# A nanobody against an anti-sigma factor antagonist

The surface this nanobody covers, on an anti-sigma factor antagonist from Planomonospora parontospora, consists of a helix, the strands beside it and part of a second helix. It mixes nonpolar side chains with polar and charged ones.

Target sequence: MAWANPPGSGTLSVLTGLRGAVVIVRPTGELTMSTAPYFRTRLEQAAVFNTPPRVVVDTEEITFCDSAGLDVLTAVLHEIERGGGRLVLSGRNDRLLRILKTTGMDGRLQPYATTEDAVSHLAAFE

Starting nanobody: QVQLVETGGGLVQPGGSLRLSCAASGFTFSDSSMGWARQVPGKGLEWVSYIFPDGNALYQDSVKGRFTISRDNAKSTVYLQMNSLKPEDTAVYYCATGKRLGGPFRVEFSWGQGTQVTVSS

Predicted starting complex, target first:
Amino acid sequence: MAWANPPGSGTLSVLTGLRGAVVIVRPTGELTMSTAPYFRTRLEQAAVFNTPPRVVVDTEEITFCDSAGLDVLTAVLHEIERGGGRLVLSGRNDRLLRILKTTGMDGRLQPYATTEDAVSHLAAFE
Amino acid sequence: QVQLVETGGGLVQPGGSLRLSCAASGFTFSDSSMGWARQVPGKGLEWVSYIFPDGNALYQDSVKGRFTISRDNAKSTVYLQMNSLKPEDTAVYYCATGKRLGGPFRVEFSWGQGTQVTVSS
């Protein structure tokens, strides 16, 4: 096996990319207590890339998210905003949207329909 | 004192290749993120690629698939392999390292002097 998942990644993989000054983070799999530390690390890496941070989390391939997964998203969002940055969600994910509504977070974390829409928003924001 | 010295720039024809090197000193290289940014005359800096200590890399969409960033911790050196070069890749390329400051997601970057890459017939 030439490549193995990093410790703490469990059933989650994360792709990252750049569009201008915006970092796109695309998790695939489950956001849970066991994968939350790995997800947090990858979001923190994306957030230190620019000052202020501009991050899009593409949610389309998230297959499961519990309260631990949501806590990571909200904690990193808060930290990014304290630094003058922005973190937004993108992609179609009806299951995640339901969780956001149930927890009252849909006002802060309403996903953009597409990653391109989210990137355009962050590019115009400053 | 952080020092970053870029080499490997030059004149190349479209479709050609260059490999940039950045020799680093004055900090713990293996714990640091390293990156490349470029500046086209009359435009601002644009990040090209960035590599974290764990080996994960980011690429600007316009270079993804053509450029590869890598690091050699034993030599305290980061590289940018640039293939399938286009005239729009013409720029001064700067090596950078980010030092995390206190507070949420604050990073101070140190920059090299730059190396010119010119892609022209």

Nothing here is measured: all structures and effects on binding are computed predictions. Numbering runs sequentially along each chain and follows no antibody scheme. Each mutant is made from, and compared with, the best design so far, called the reference.

## CDR2 and CDR3 around the main helix

We begin with A to I at position 57, in the binder's CDR2 loop, where alanine grazes target T16. This mutant is predicted to bind more strongly than the starting design and becomes the reference. I57 has no lasting target contact, but binder F52 gains target V48 and F49, and binder Q60 hydrogen-bonds to the backbone of target R19, while CDR3 loses some packing. The benefit is probably indirect, through how CDR2 sits.

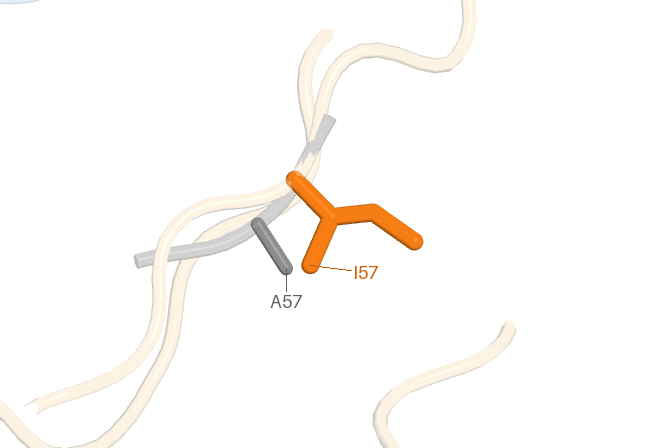
A to I at position 57, with the old side chain gray and the new one orange; target residues, blue in other close-ups, are too distant to appear. Throughout, dashed lines are the polar contacts of just the one model drawn; the description keeps to bonds found in a majority of the models.

The substitution F to I at position 52 replaces a CDR2 ring that lies against target Q45, V48 and F49. Its predicted consequence for complex formation is a large loss, so F52 stays. The mutant cannot be placed reliably on the target. A smaller, branched side chain plausibly fails to cover the helix as the flat ring does.

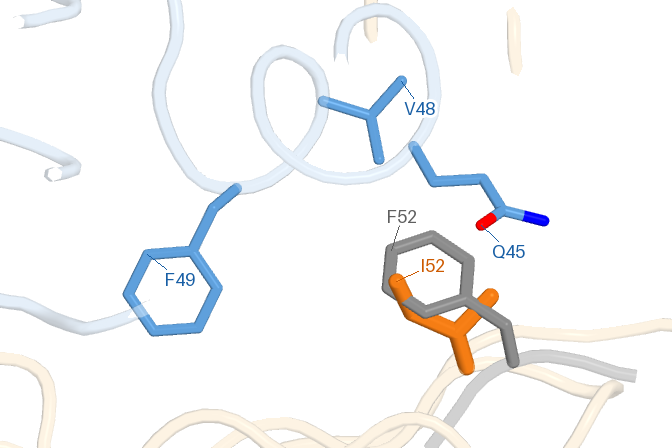
F to I at position 52, with target Q45, V48 and F49.

In CDR3, F to H at position 109 changes a residue that only brushes target V48. Binding is predicted to improve, and H109 is carried forward. Histidine touches V48 just as lightly, while binder Y50 now rests against that valine. A more polar ring may suit the rim of the interface, though the contacts do not settle the cause.

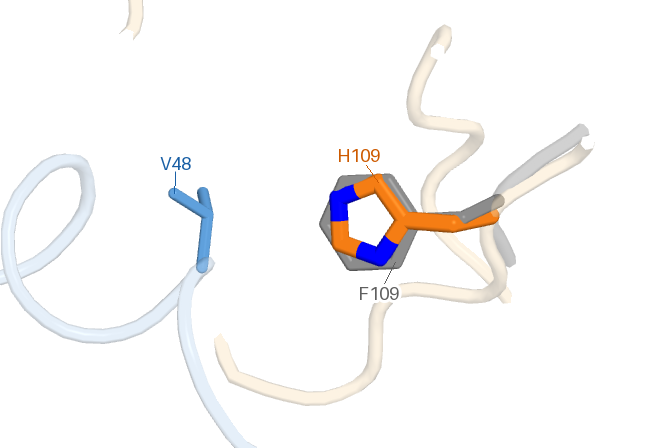
F to H at position 109, beside target V48.

## Between strand and helix, and at the helix end

The substitution L to R at position 58 alters a CDR2 side chain that bridges target T16, on a strand, and F49, on the helix. It badly hurts predicted binding and is dropped. No dependable arrangement of the complex emerges. The likely difficulty is burying a long, charged side chain in largely nonpolar surroundings.

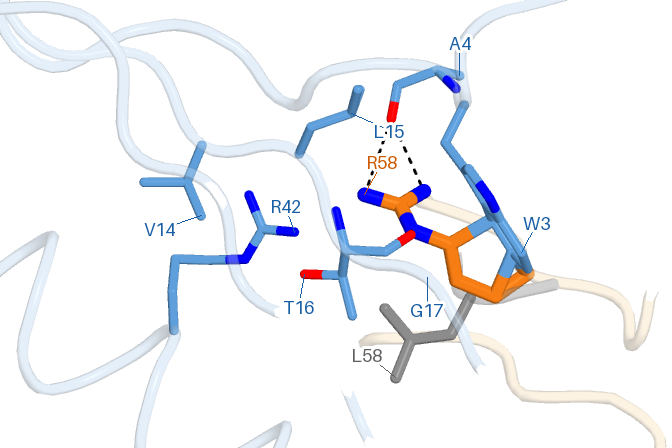
L to R at position 58, with target residues including V14, T16 and R42.

With L to F at position 58, the same leucine, lying on target T16 and F49, gives way to a ring. The computed result is a large gain, and this mutant becomes the reference. F58 keeps those partners and adds target V23, Q45 and A46, although binder N56 stops packing against Q45. The ring appears to fill the space between strands and helix more completely.

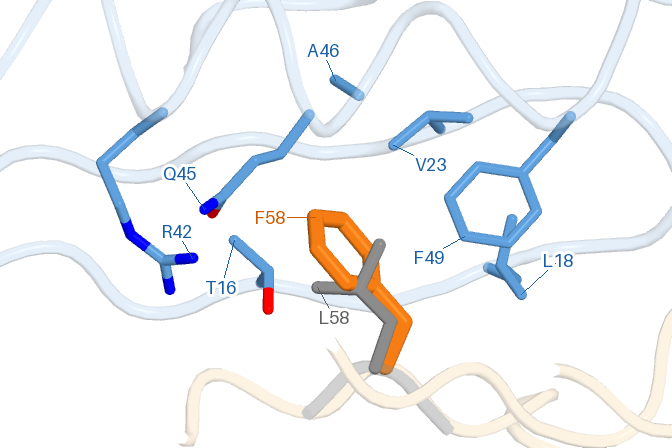
L to F at position 58, among target T16, V23, Q45, A46 and F49.

Next is V to A at position 107, in CDR3. The valine sits against target V48, and its backbone hydrogen-bonds to target T51. The mutant is predicted to be a much weaker binder than the reference and is set aside. Its placement on the target is uncertain. Alanine retains the backbone groups, so the likelier cause is lost nonpolar bulk against V48.

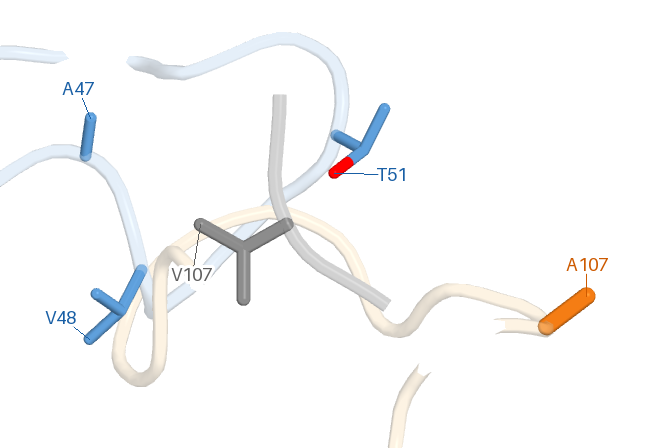
V to A at position 107, overlaid on the earlier design's pose, with target A47, V48 and T51.

The substitution F to Y at position 58 adds a hydroxyl to the ring lodged among target T16, V23, Q45, A46 and F49. The modelled effect is a large loss of binding, so F58 remains. Tyrosine trades target A46 for L18 and hydrogen-bonds to the backbone of target R42, while binder H109 settles against target V48. Stripping water from the hydroxyl and making room for it may cost more than the new bond repays.

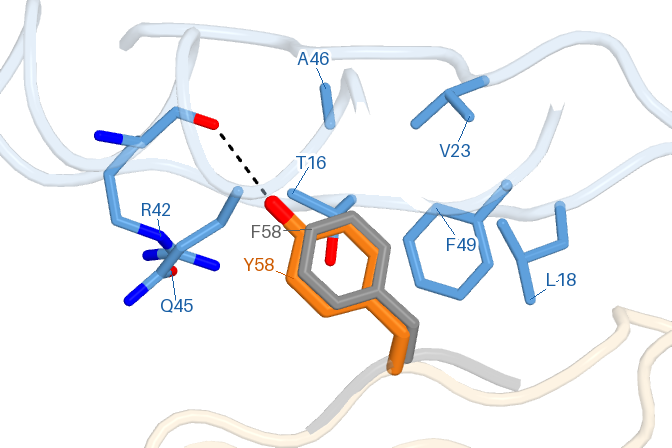
F to Y at position 58, with target T16, L18, V23, R42, A46 and F49.

## CDR3 on the helices and the edge of CDR2

With V to F at position 107, a larger side chain replaces the valine that meets target V48 and T51. Predicted binding is essentially unchanged, and the reference keeps valine. F107 preserves those contacts and reaches target A47. Elsewhere, binder H109 gains target V48, and a salt bridge forms between binder D54 and target R42 as another breaks between binder D61 and target R19. Valine seems to supply enough bulk already.

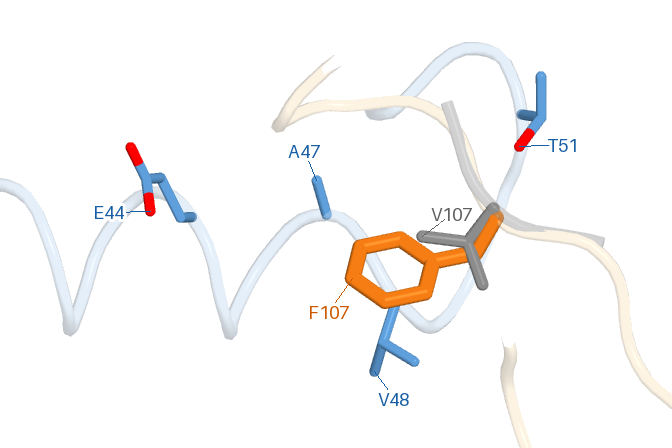
V to F at position 107, near target E44, A47, V48 and T51.

The substitution F to M at position 105 removes a CDR3 ring that spans target E44 and A47 on one helix and V76, E79 and I80 on the other. It neither helps nor hurts predicted binding and is not kept. Methionine touches only A47 and E79, and binder V107 loses its backbone bond to target T51. The ring's many neighbors apparently overstate its importance.

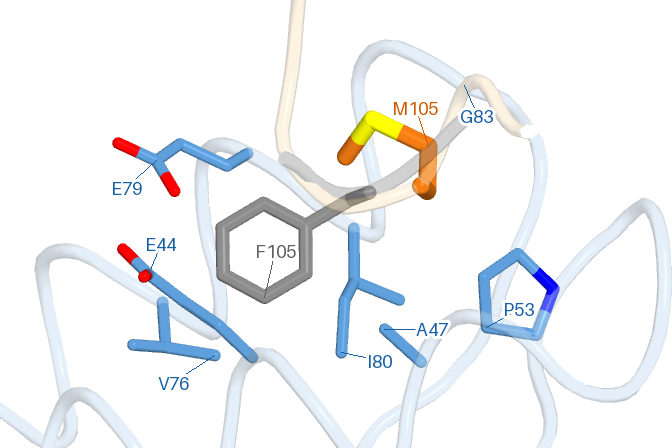
F to M at position 105, with target E44, A47, V76, E79 and I80.

In CDR2, N to Q at position 56 lengthens an amide side chain that leans on target R42 and hydrogen-bonds to target Q45. The computed result is parity with the reference, which retains asparagine. Glutamine lies against both residues and hydrogen-bonds to R42 instead, probably an even exchange.

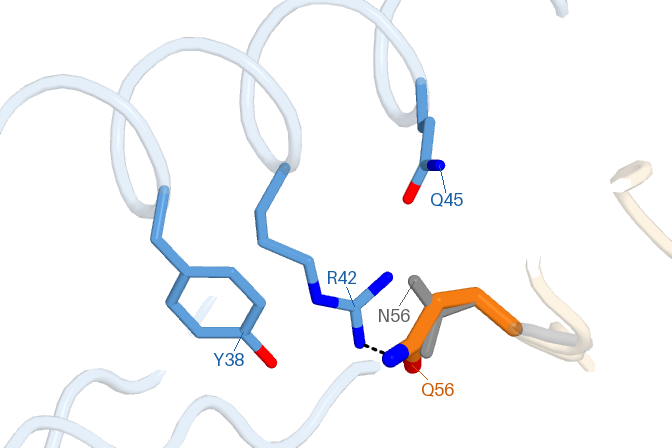
N to Q at position 56, beside target Y38, R42 and Q45.

With F to L at position 105, a branched side chain replaces the ring touching target E44, A47, V76, E79 and I80. The mutant is expected to bind about as well as the reference, so F105 stays. Leucine keeps E44, E79 and I80, and binder V107 again loses its bond to target T51. Together with methionine, this suggests that a sizeable nonpolar side chain suffices here.

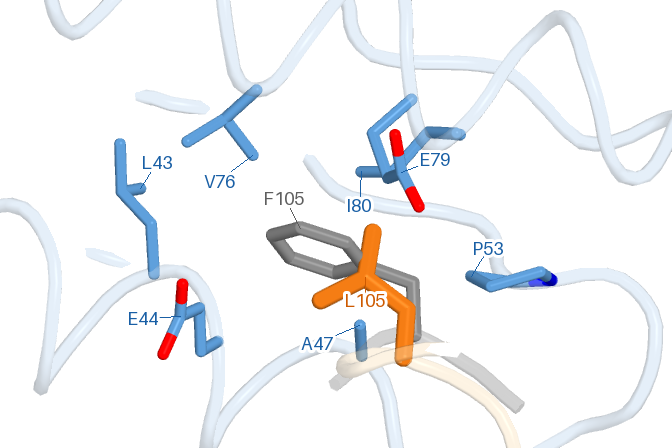
F to L at position 105, among target E44, A47, V76, E79 and I80.

## The helix face and its polar residues

One mutant combines F to W at position 52 with F to L at position 58. In the reference, F52 covers target Q45 and V48, while F58 meets target T16, V23, Q45, A46 and F49. The predicted consequence is a large loss, and both substitutions are discarded. W52 adds target F49, and binder N56 hydrogen-bonds to target R42, but L58 exchanges target V23, Q45 and A46 for G17 and L18. The earlier comparison at position 58 makes leucine a likely contributor; the effect of tryptophan alone is unknown.

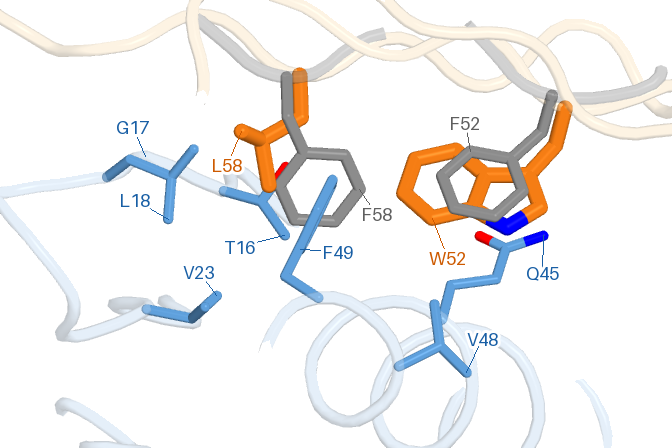
F to W at position 52 and F to L at position 58, with target T16, V23, Q45, V48 and F49.

The substitution D to T at position 54 removes a CDR2 carboxylate that hydrogen-bonds to target Q45. Binding is predicted to deteriorate sharply, so D54 is retained. There is no trustworthy structure to inspect. Threonine may be too short to make that bond, and it lacks a negative charge to complement nearby target R42.

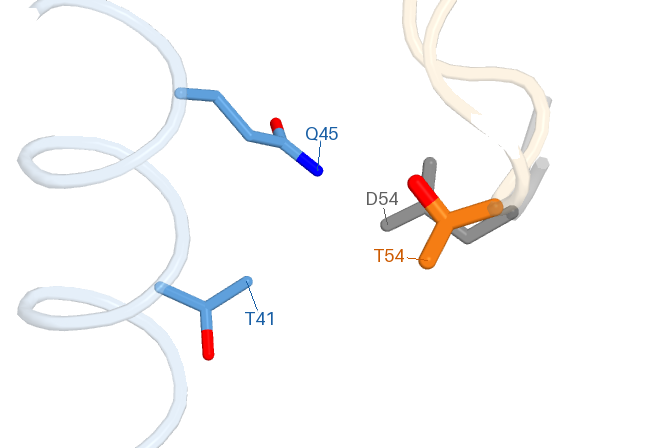
D to T at position 54, overlaid on the earlier design's pose, with target T41 and Q45.

In CDR3, R to T at position 100 shortens a side chain that skims target E44 and Q45. It hurts predicted binding, and arginine stays. Threonine makes no persistent contact with the target. Attraction between arginine and the acidic E44 may matter even without close packing.

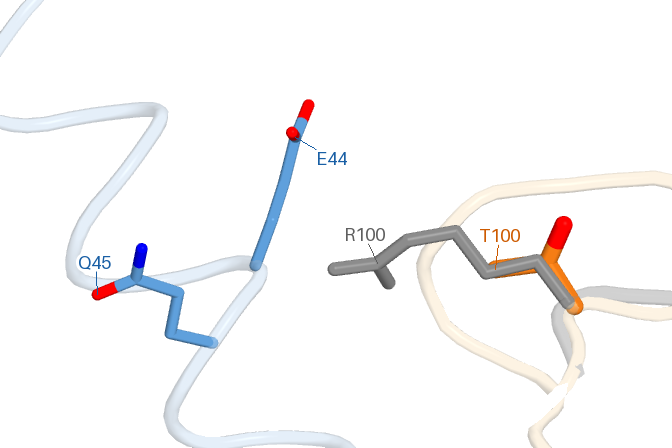
R to T at position 100, near target E44 and Q45.

Another mutant pairs D to S at position 31 with N to F at position 56. Binder D31, in CDR1, has no stable target contact, while N56 meets target R42 and Q45. The computed result is a gain over the reference, and both substitutions are kept. S31 also stays clear of the target, whereas F56 lies against target T16 and R42. Binder D54 gains a salt bridge to target R42, binder D61 a hydrogen bond to the backbone of target L18, and binder H109 packing with target V48. An aromatic ring against arginine is often favorable, but neither substitution is tested alone, so the credit belongs to the pair.

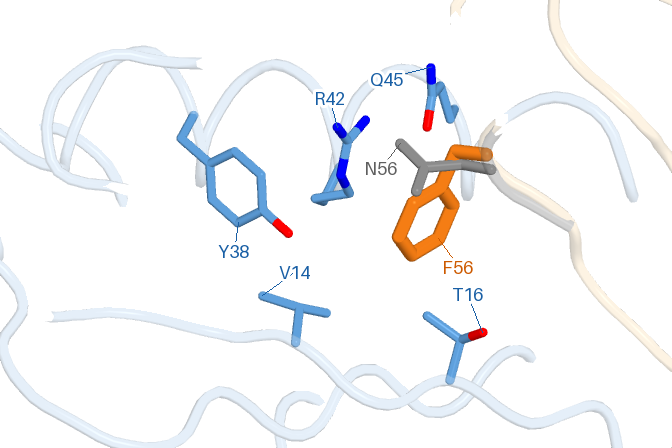
N to F at position 56, with target V14, T16, Y38, R42 and Q45.

## The whole interface

That mutant is the best design overall and is predicted to bind far better than the start. It carries S31, F56, I57, F58 and H109.

Final nanobody: QVQLVETGGGLVQPGGSLRLSCAASGFTFSSSSMGWARQVPGKGLEWVSYIFPDGFIFYQDSVKGRFTISRDNAKSTVYLQMNSLKPEDTAVYYCATGKRLGGPFRVEHSWGQGTQVTVSS

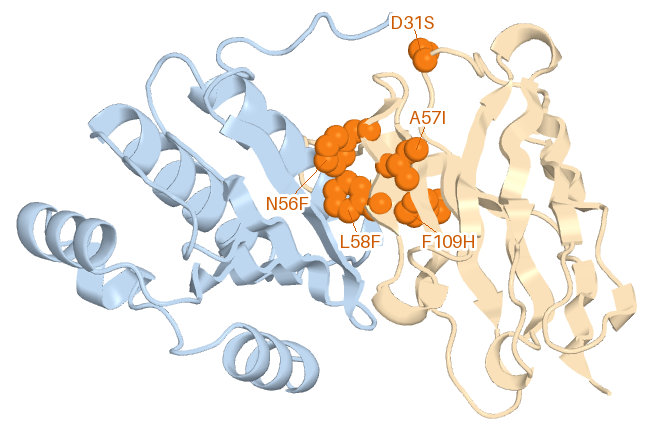
The final complex, with the target pale blue, the binder pale orange and side chains that differ from the start as orange spheres.

The predictions favor an aromatic core in CDR2. Binder position 58 does best with phenylalanine between the target's strands and helix; leucine, tyrosine and arginine all fare much worse. At binder position 52, over target Q45 and V48, phenylalanine is strongly preferred to isoleucine. In CDR3, position 107 needs nonpolar bulk against target V48, from valine or phenylalanine, while position 105 accepts phenylalanine, methionine or leucine.

Around this core, the predictions favor complementary charges, with binder D54 near target R42 and Q45, and binder R100 near target E44. They also favor binder I57, H109 and the pairing of S31 with F56. The changes to avoid in the binder are a charge or hydroxyl at 58, smaller side chains at 52, 58 or 107, and threonine in place of the charged residues at 54 and 100.